The target is a bacterial phage ABA sandwich domain-containing protein.

Target sequence: MPKMPLWKTPKDIAKALEDGDGFWEDERWSPIMLIVMSGTEYEGREISVAWQIEFDPSEDVFEAANARLEDKEIDPDGYGWGEYIQKAIQESNPVLAKRLHTTDCELGTCVIWVESEDDCRALLEATWKLIFTE

Starting minibinder: QSLEEKEKEYEKGKRKLYKKKMNKKRSLHSIYIKKLAEVGDESEEEQEKIEDEYYSSKKKARSTYEYNLTLLKNFVFNQ

All structures and binding effects described here come from computer prediction, not from laboratory measurement.

Round 1 tries K58M in the binder's second helix, where the lysine hydrogen-bonds to the backbone of target T103 and C105. Relative to the starting design, K58M is predicted to bind about the same. Methionine only grazes T103, and binder Y55 loses its packing on target Y79, so these contacts seem dispensable. The starting design remains the running best.

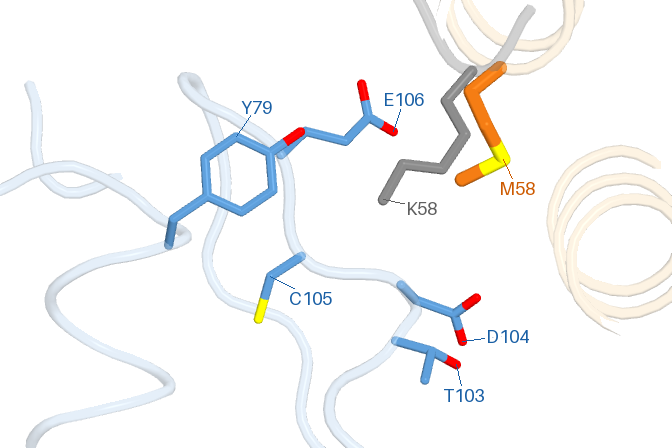
K58M beside target Y79 and T103 to E106, with the old side chain in gray, the new one in orange and target residues in blue. The close-ups each come from a single predicted structure, whose polar contacts are dashed; the text goes by what most predictions agree on, which may be fewer bonds.

Round 2 pairs K25F with Y55E. In the first helix, K25 hydrogen-bonds to the backbone of target D104 and forms a salt bridge with E106; in the second, Y55 rests on target Y79. With these changes, the target is predicted to find the binder a looser partner. The binder docks differently, its F25 just brushing target E25 and E27 and its E55 making no lasting contact. Removing a positive charge and adding a negative one may both suit this acidic surface poorly.

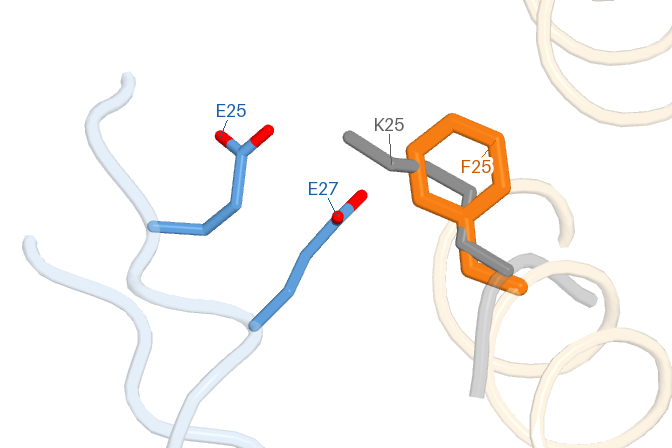
K25F near target E25 and E27, with the old binder overlaid on the new pose.

Round 3 tests Y18W. This first-helix tyrosine packs against target F23, I35, M37 and E54 and hydrogen-bonds to Q52 and E54. Y18W is expected to weaken binding greatly. The model can no longer place the binder reliably. Tryptophan is bulkier and has no hydroxyl, so it probably cannot reproduce tyrosine's mix of packing and hydrogen bonding.

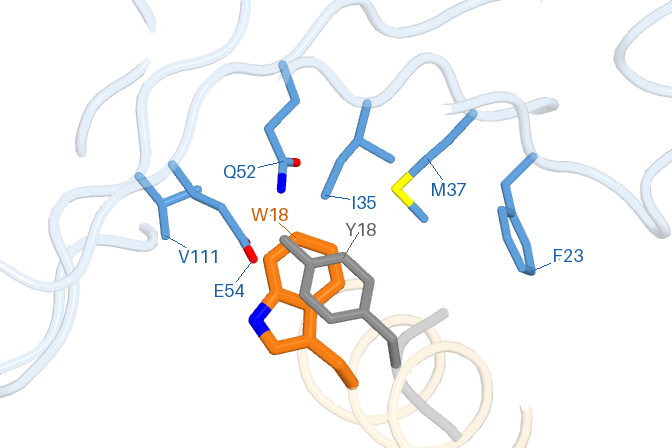
Y18W among target F23, I35, M37, Q52, E54 and V111.

Round 4 combines Y18W, at that same site, with R62P in the second helix, where the arginine lies against target E106, G108 and T109. When the pair is introduced, predicted binding is greatly weakened. No dependable pose emerges. Proline can disrupt a helix, but Y18W already has this effect alone.

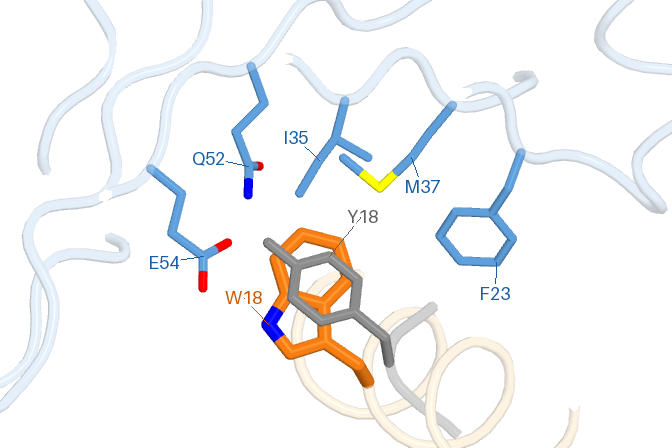
Y18W with target F23, I35, M37, Q52 and E54.

Round 5 brings Y18N and M22Q, replacing the tyrosine and a methionine one turn along that touches target M37 and D104. The predicted call: much worse. The binder's placement is again uncertain. Both new side chains are polar, and the likely cost is lost hydrophobic packing around target M37, though their shares cannot be separated.

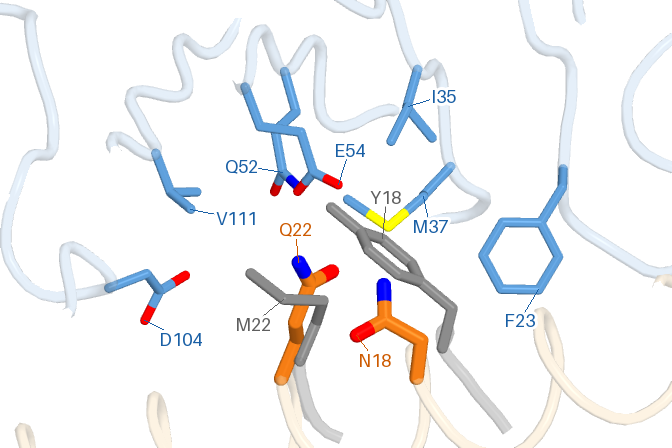
Y18N and M22Q near target F23, M37, Q52, E54 and D104.

Round 6 makes K14R, at a first-helix lysine with no lasting target contact. Relative to the running best, K14R is predicted to bind better. The arginine forms a salt bridge with target E25. The charge is the same, so the gain likely comes from arginine's longer reach and its broad guanidinium group, which pairs well with a carboxylate. K14R joins the running best.

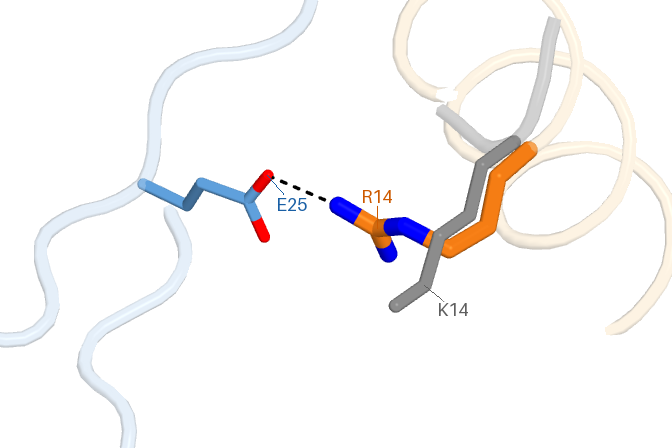
K14R and target E25.

Round 7 moves next door with R15Y. Binder R15 packs on target F23 and E25 and forms a salt bridge with the latter. If R15Y is engineered in, the target is expected to find the binder a looser partner. Tyrosine keeps the F23 contact but loses the salt bridge. Elsewhere, binder N23 gains a hydrogen bond to target T40, and binder E11 no longer sits near the like charge of target E25. Neither seems to make up for the lost charge pair.

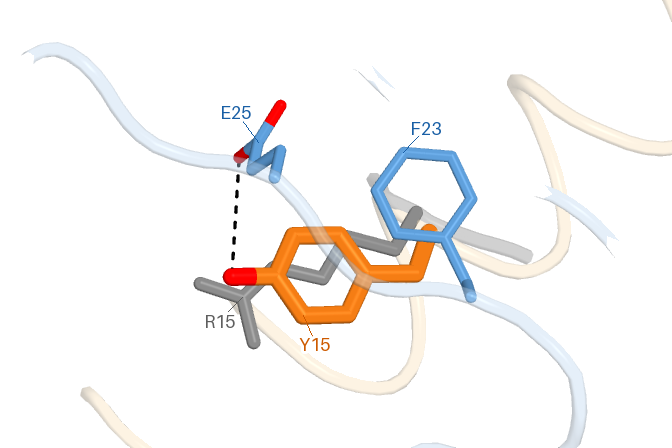
R15Y beside target F23 and E25.

Round 8 joins R15N and Y18F, changing the arginine that pairs with target E25 and the tyrosine that hydrogen-bonds to Q52 and E54. Together they are expected to weaken binding sharply. The model finds no trustworthy arrangement. Asparagine lacks the charge and phenylalanine the hydroxyl, but this round cannot say which loss matters more.

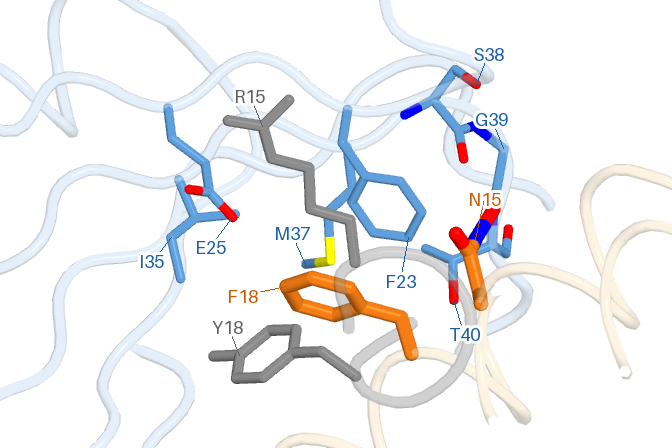
Y18F and R15N near target F23, E25, I35 and M37.

Round 9 tries M22T, at the binder methionine that touches target M37 and D104. When M22T is introduced into the running best, modelled binding is improved. Threonine keeps only the M37 contact, while binder K12 gains a salt bridge with target D21 and binder K58 now packs on and hydrogen-bonds to target Y79. A smaller side chain here may let the helices settle more favorably against the target. M22T is carried forward.

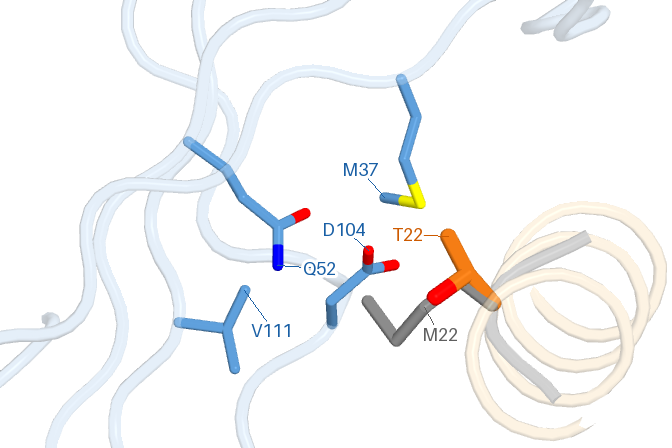
M22T with target M37, Q52, D104 and V111.

Round 10 is K60A, at a second-helix lysine that makes no regular contact with the target. The predicted call: no real difference. Alanine makes no contact either. The salt bridge between binder K12 and target D21 disappears, which suggests it contributes little by itself. The running best keeps K60.

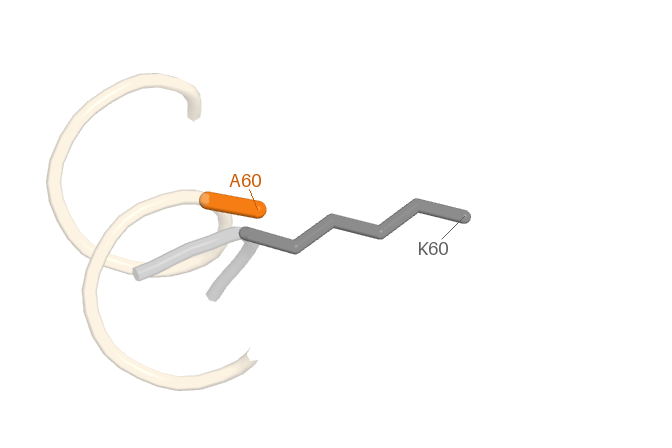
K60A, with no target residue near enough to draw.

Round 11 changes two neighbors with K25S and R26Q. K25 engages target D104 and E106, while R26 forms a salt bridge with D104, hydrogen-bonds to T40 and packs on W113. Relative to the running best, this variant is predicted to bind much worse. The pose shifts, leaving serine skimming target T103 and D104 and glutamine skimming E41. Binder K12, Y18 and K19 also lose contacts. The two positive charges likely help hold the first helix against the target's acidic loop.

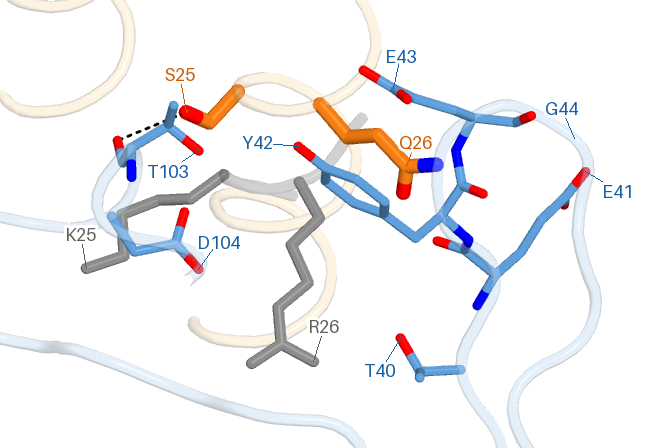
R26Q and K25S near target T40, E41, T103 and D104.

Round 12 introduces K19L and R26L. Binder K19 leans on target M37, and R26 reaches T40, D104 and W113. With both leucines in place, the target is predicted to find the binder a far looser partner. L19 packs on target F23 and M37, and L26 on Y42, but the arginine's contacts are gone, as are those of binder K12 with target D21 and binder K58 with target Y79. The new hydrophobic packing apparently cannot replace them.

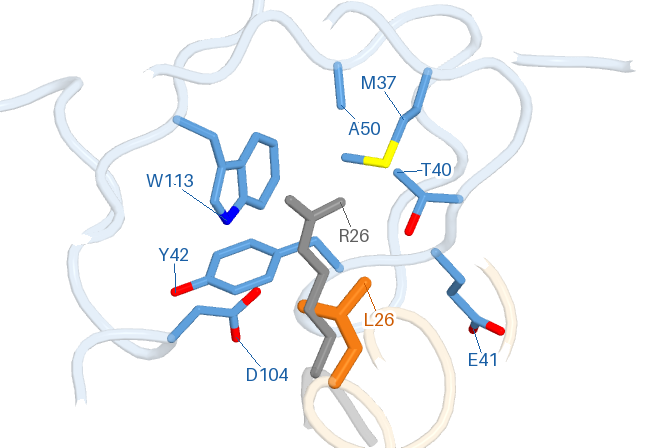
R26L among target M37, T40, Y42, D104 and W113.

Round 13 tests Y54S in the binder's second helix, where the tyrosine hydrogen-bonds to the backbone of target T103. Y54S is expected to weaken binding severely. No reliable pose remains. Serine has a hydroxyl too, but is probably too short to reach. One hydrogen bond hardly explains so large a loss, so the ring may also support the binder's own shape.

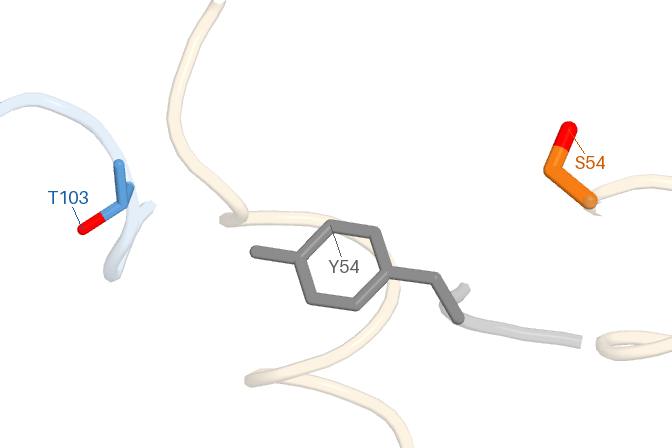
Y54S near target T103, with the variant overlaid on the earlier design's pose.

Round 14 makes R26V alone, at the arginine that contacts target T40, D104 and W113. When it is introduced, predicted binding is weakened. Valine only brushes target T40 and E41. This isolates the value of R26, whose length and charge seem necessary to reach D104, as neither glutamine nor leucine does.

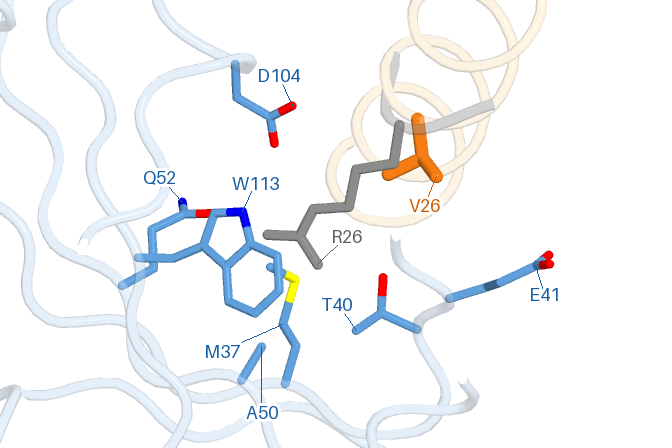
R26V with target T40, E41, D104 and W113.

Round 15 couples Y18L with R62W. Y18 sits in its site around target F23, M37, Q52 and E54, and R62 now forms a salt bridge with target E106. The predicted call: worse. Leucine retains only F23, while tryptophan lies across E106, G108 and T109. Binder K19 trades target M37 for the backbone of G22, binder H29 picks up Y42 and E43, and binder K12 and K58 lose polar contacts. The new packing probably falls short of what tyrosine and arginine supplied.

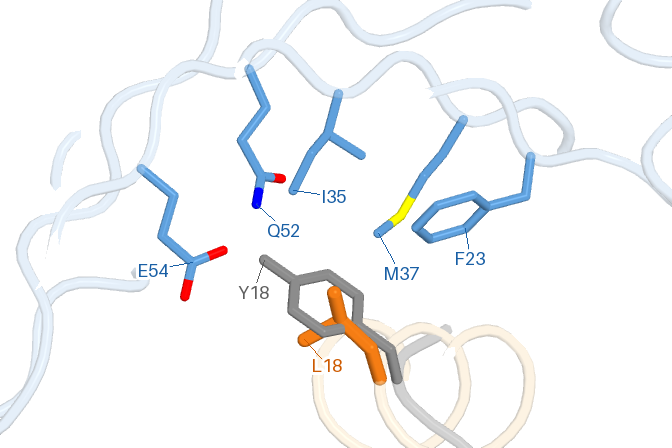
Y18L among target F23, I35, M37, Q52 and E54.

Round 16 tries K21H and T70I. K21, in the first helix, scarcely reaches target E106, and T70, in the second, has no persistent target contact. Relative to the running best, this variant is predicted to bind better. Histidine hydrogen-bonds to E106, while isoleucine stays clear of the target. The new bond is the more visible explanation, but I70 could help the binder's own packing, and neither is tested alone. Both enter the running best.

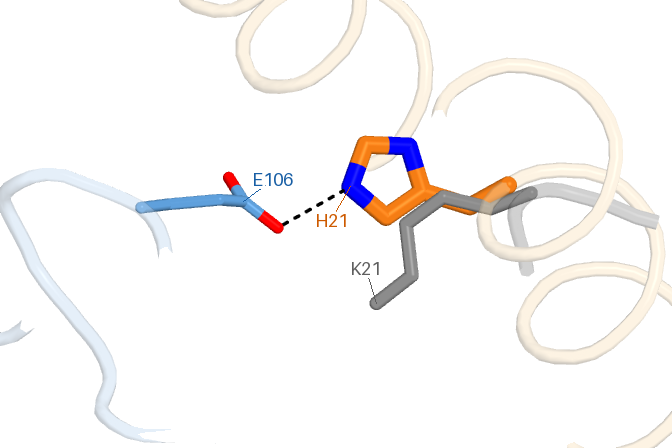
K21H and target E106.

Round 17 combines Y18W with R62Q, replacing the tyrosine bonded to target Q52 and E54 and the arginine paired with E106. With these changes, the target is expected to find the binder a much looser partner. The model cannot settle on a pose, as in every round with tryptophan at 18, so little can be learned about glutamine at 62.

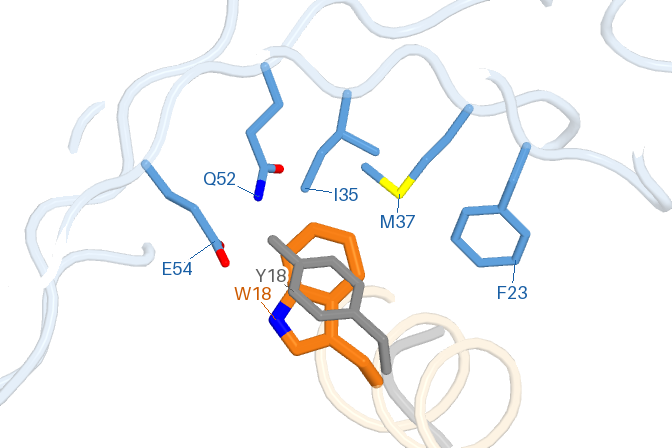
Y18W beside target F23, I35, M37, Q52 and E54.

Round 18 changes the same two residues, with their same contacts, through Y18S and R62Y. The pair is expected to weaken binding. Serine merely grazes target F23, while binder Y62 and H21 both pack on target E106. Serine is likely too small to fill the tyrosine's site. A pose survives here and in round 15, both with an aromatic residue at 62, which may offer partial compensation.

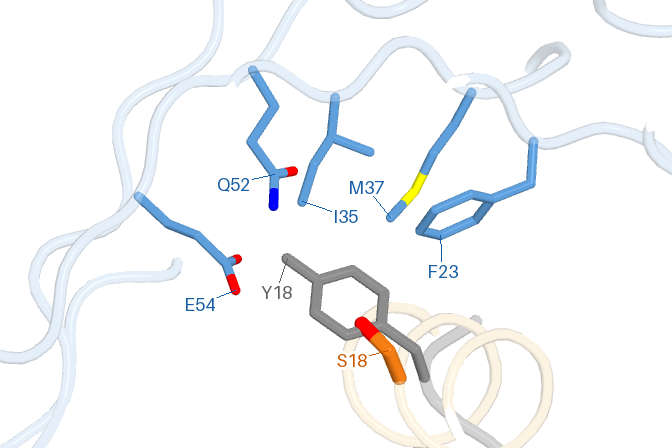
Y18S with target F23, I35, M37, Q52 and E54.

Round 19 tries K58Q. The lysine hydrogen-bonds to target Y79 and the backbone of T103 and C105. When K58Q is introduced, predicted binding is left essentially unchanged. Glutamine keeps the bonds to Y79 and C105 and packs on Y79. Together with K58M, this suggests the position needs no positive charge. The running best keeps its lysine.

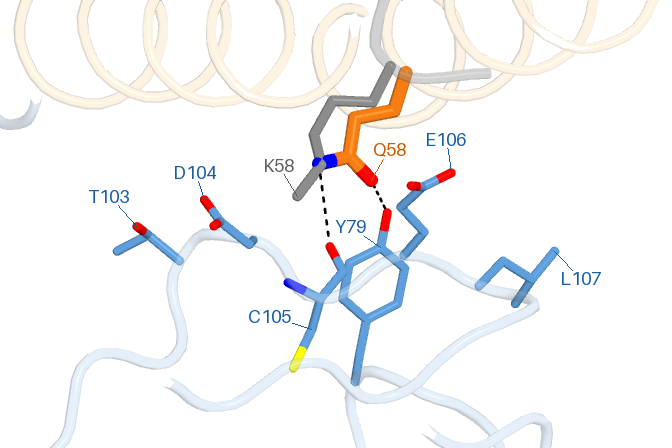
K58Q near target Y79, T103 and C105.

The best design overall is the one from round 16, carrying K14R, K21H, M22T and T70I. It is predicted to bind far better than the starting design, with a confidently modelled interface.

Final sequence: QSLEEKEKEYEKGRRKLYKKHTNKKRSLHSIYIKKLAEVGDESEEEQEKIEDEYYSSKKKARSTYEYNLILLKNFVFNQ

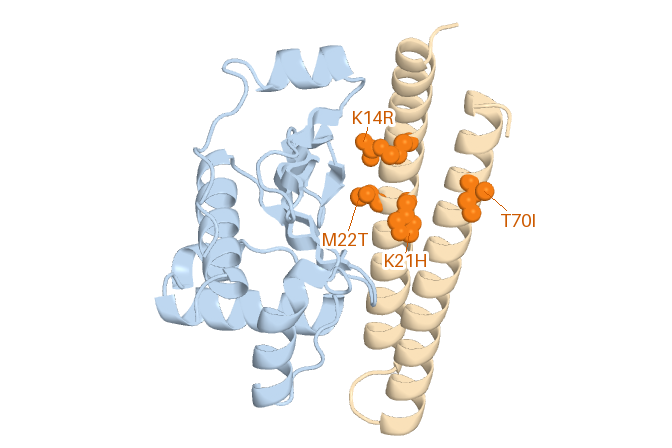
The final complex, with the target in pale blue, the binder in pale orange and the side chains that differ from the start as orange spheres.

Against this target, the predictions favor a tyrosine at binder position 18, its ring on target F23, I35 and M37 and its hydroxyl available to Q52 and E54. Around it they favor long, positive side chains facing acidic residues: binder R14 and R15 for target E25, and binder K25 and R26 for target D104 and E106. They also favor the smaller threonine over methionine at 22, tyrosine at 54, and histidine at 21 together with isoleucine at 70. Binder positions 58 and 60 look tolerant, while R62 is never changed alone, so its value is unsettled.

The changes to avoid, according to the predictions, are replacing Y18, shrinking Y54, and swapping the charges at 15, 25 and 26 for neutral side chains, even ones that bring new hydrophobic contacts.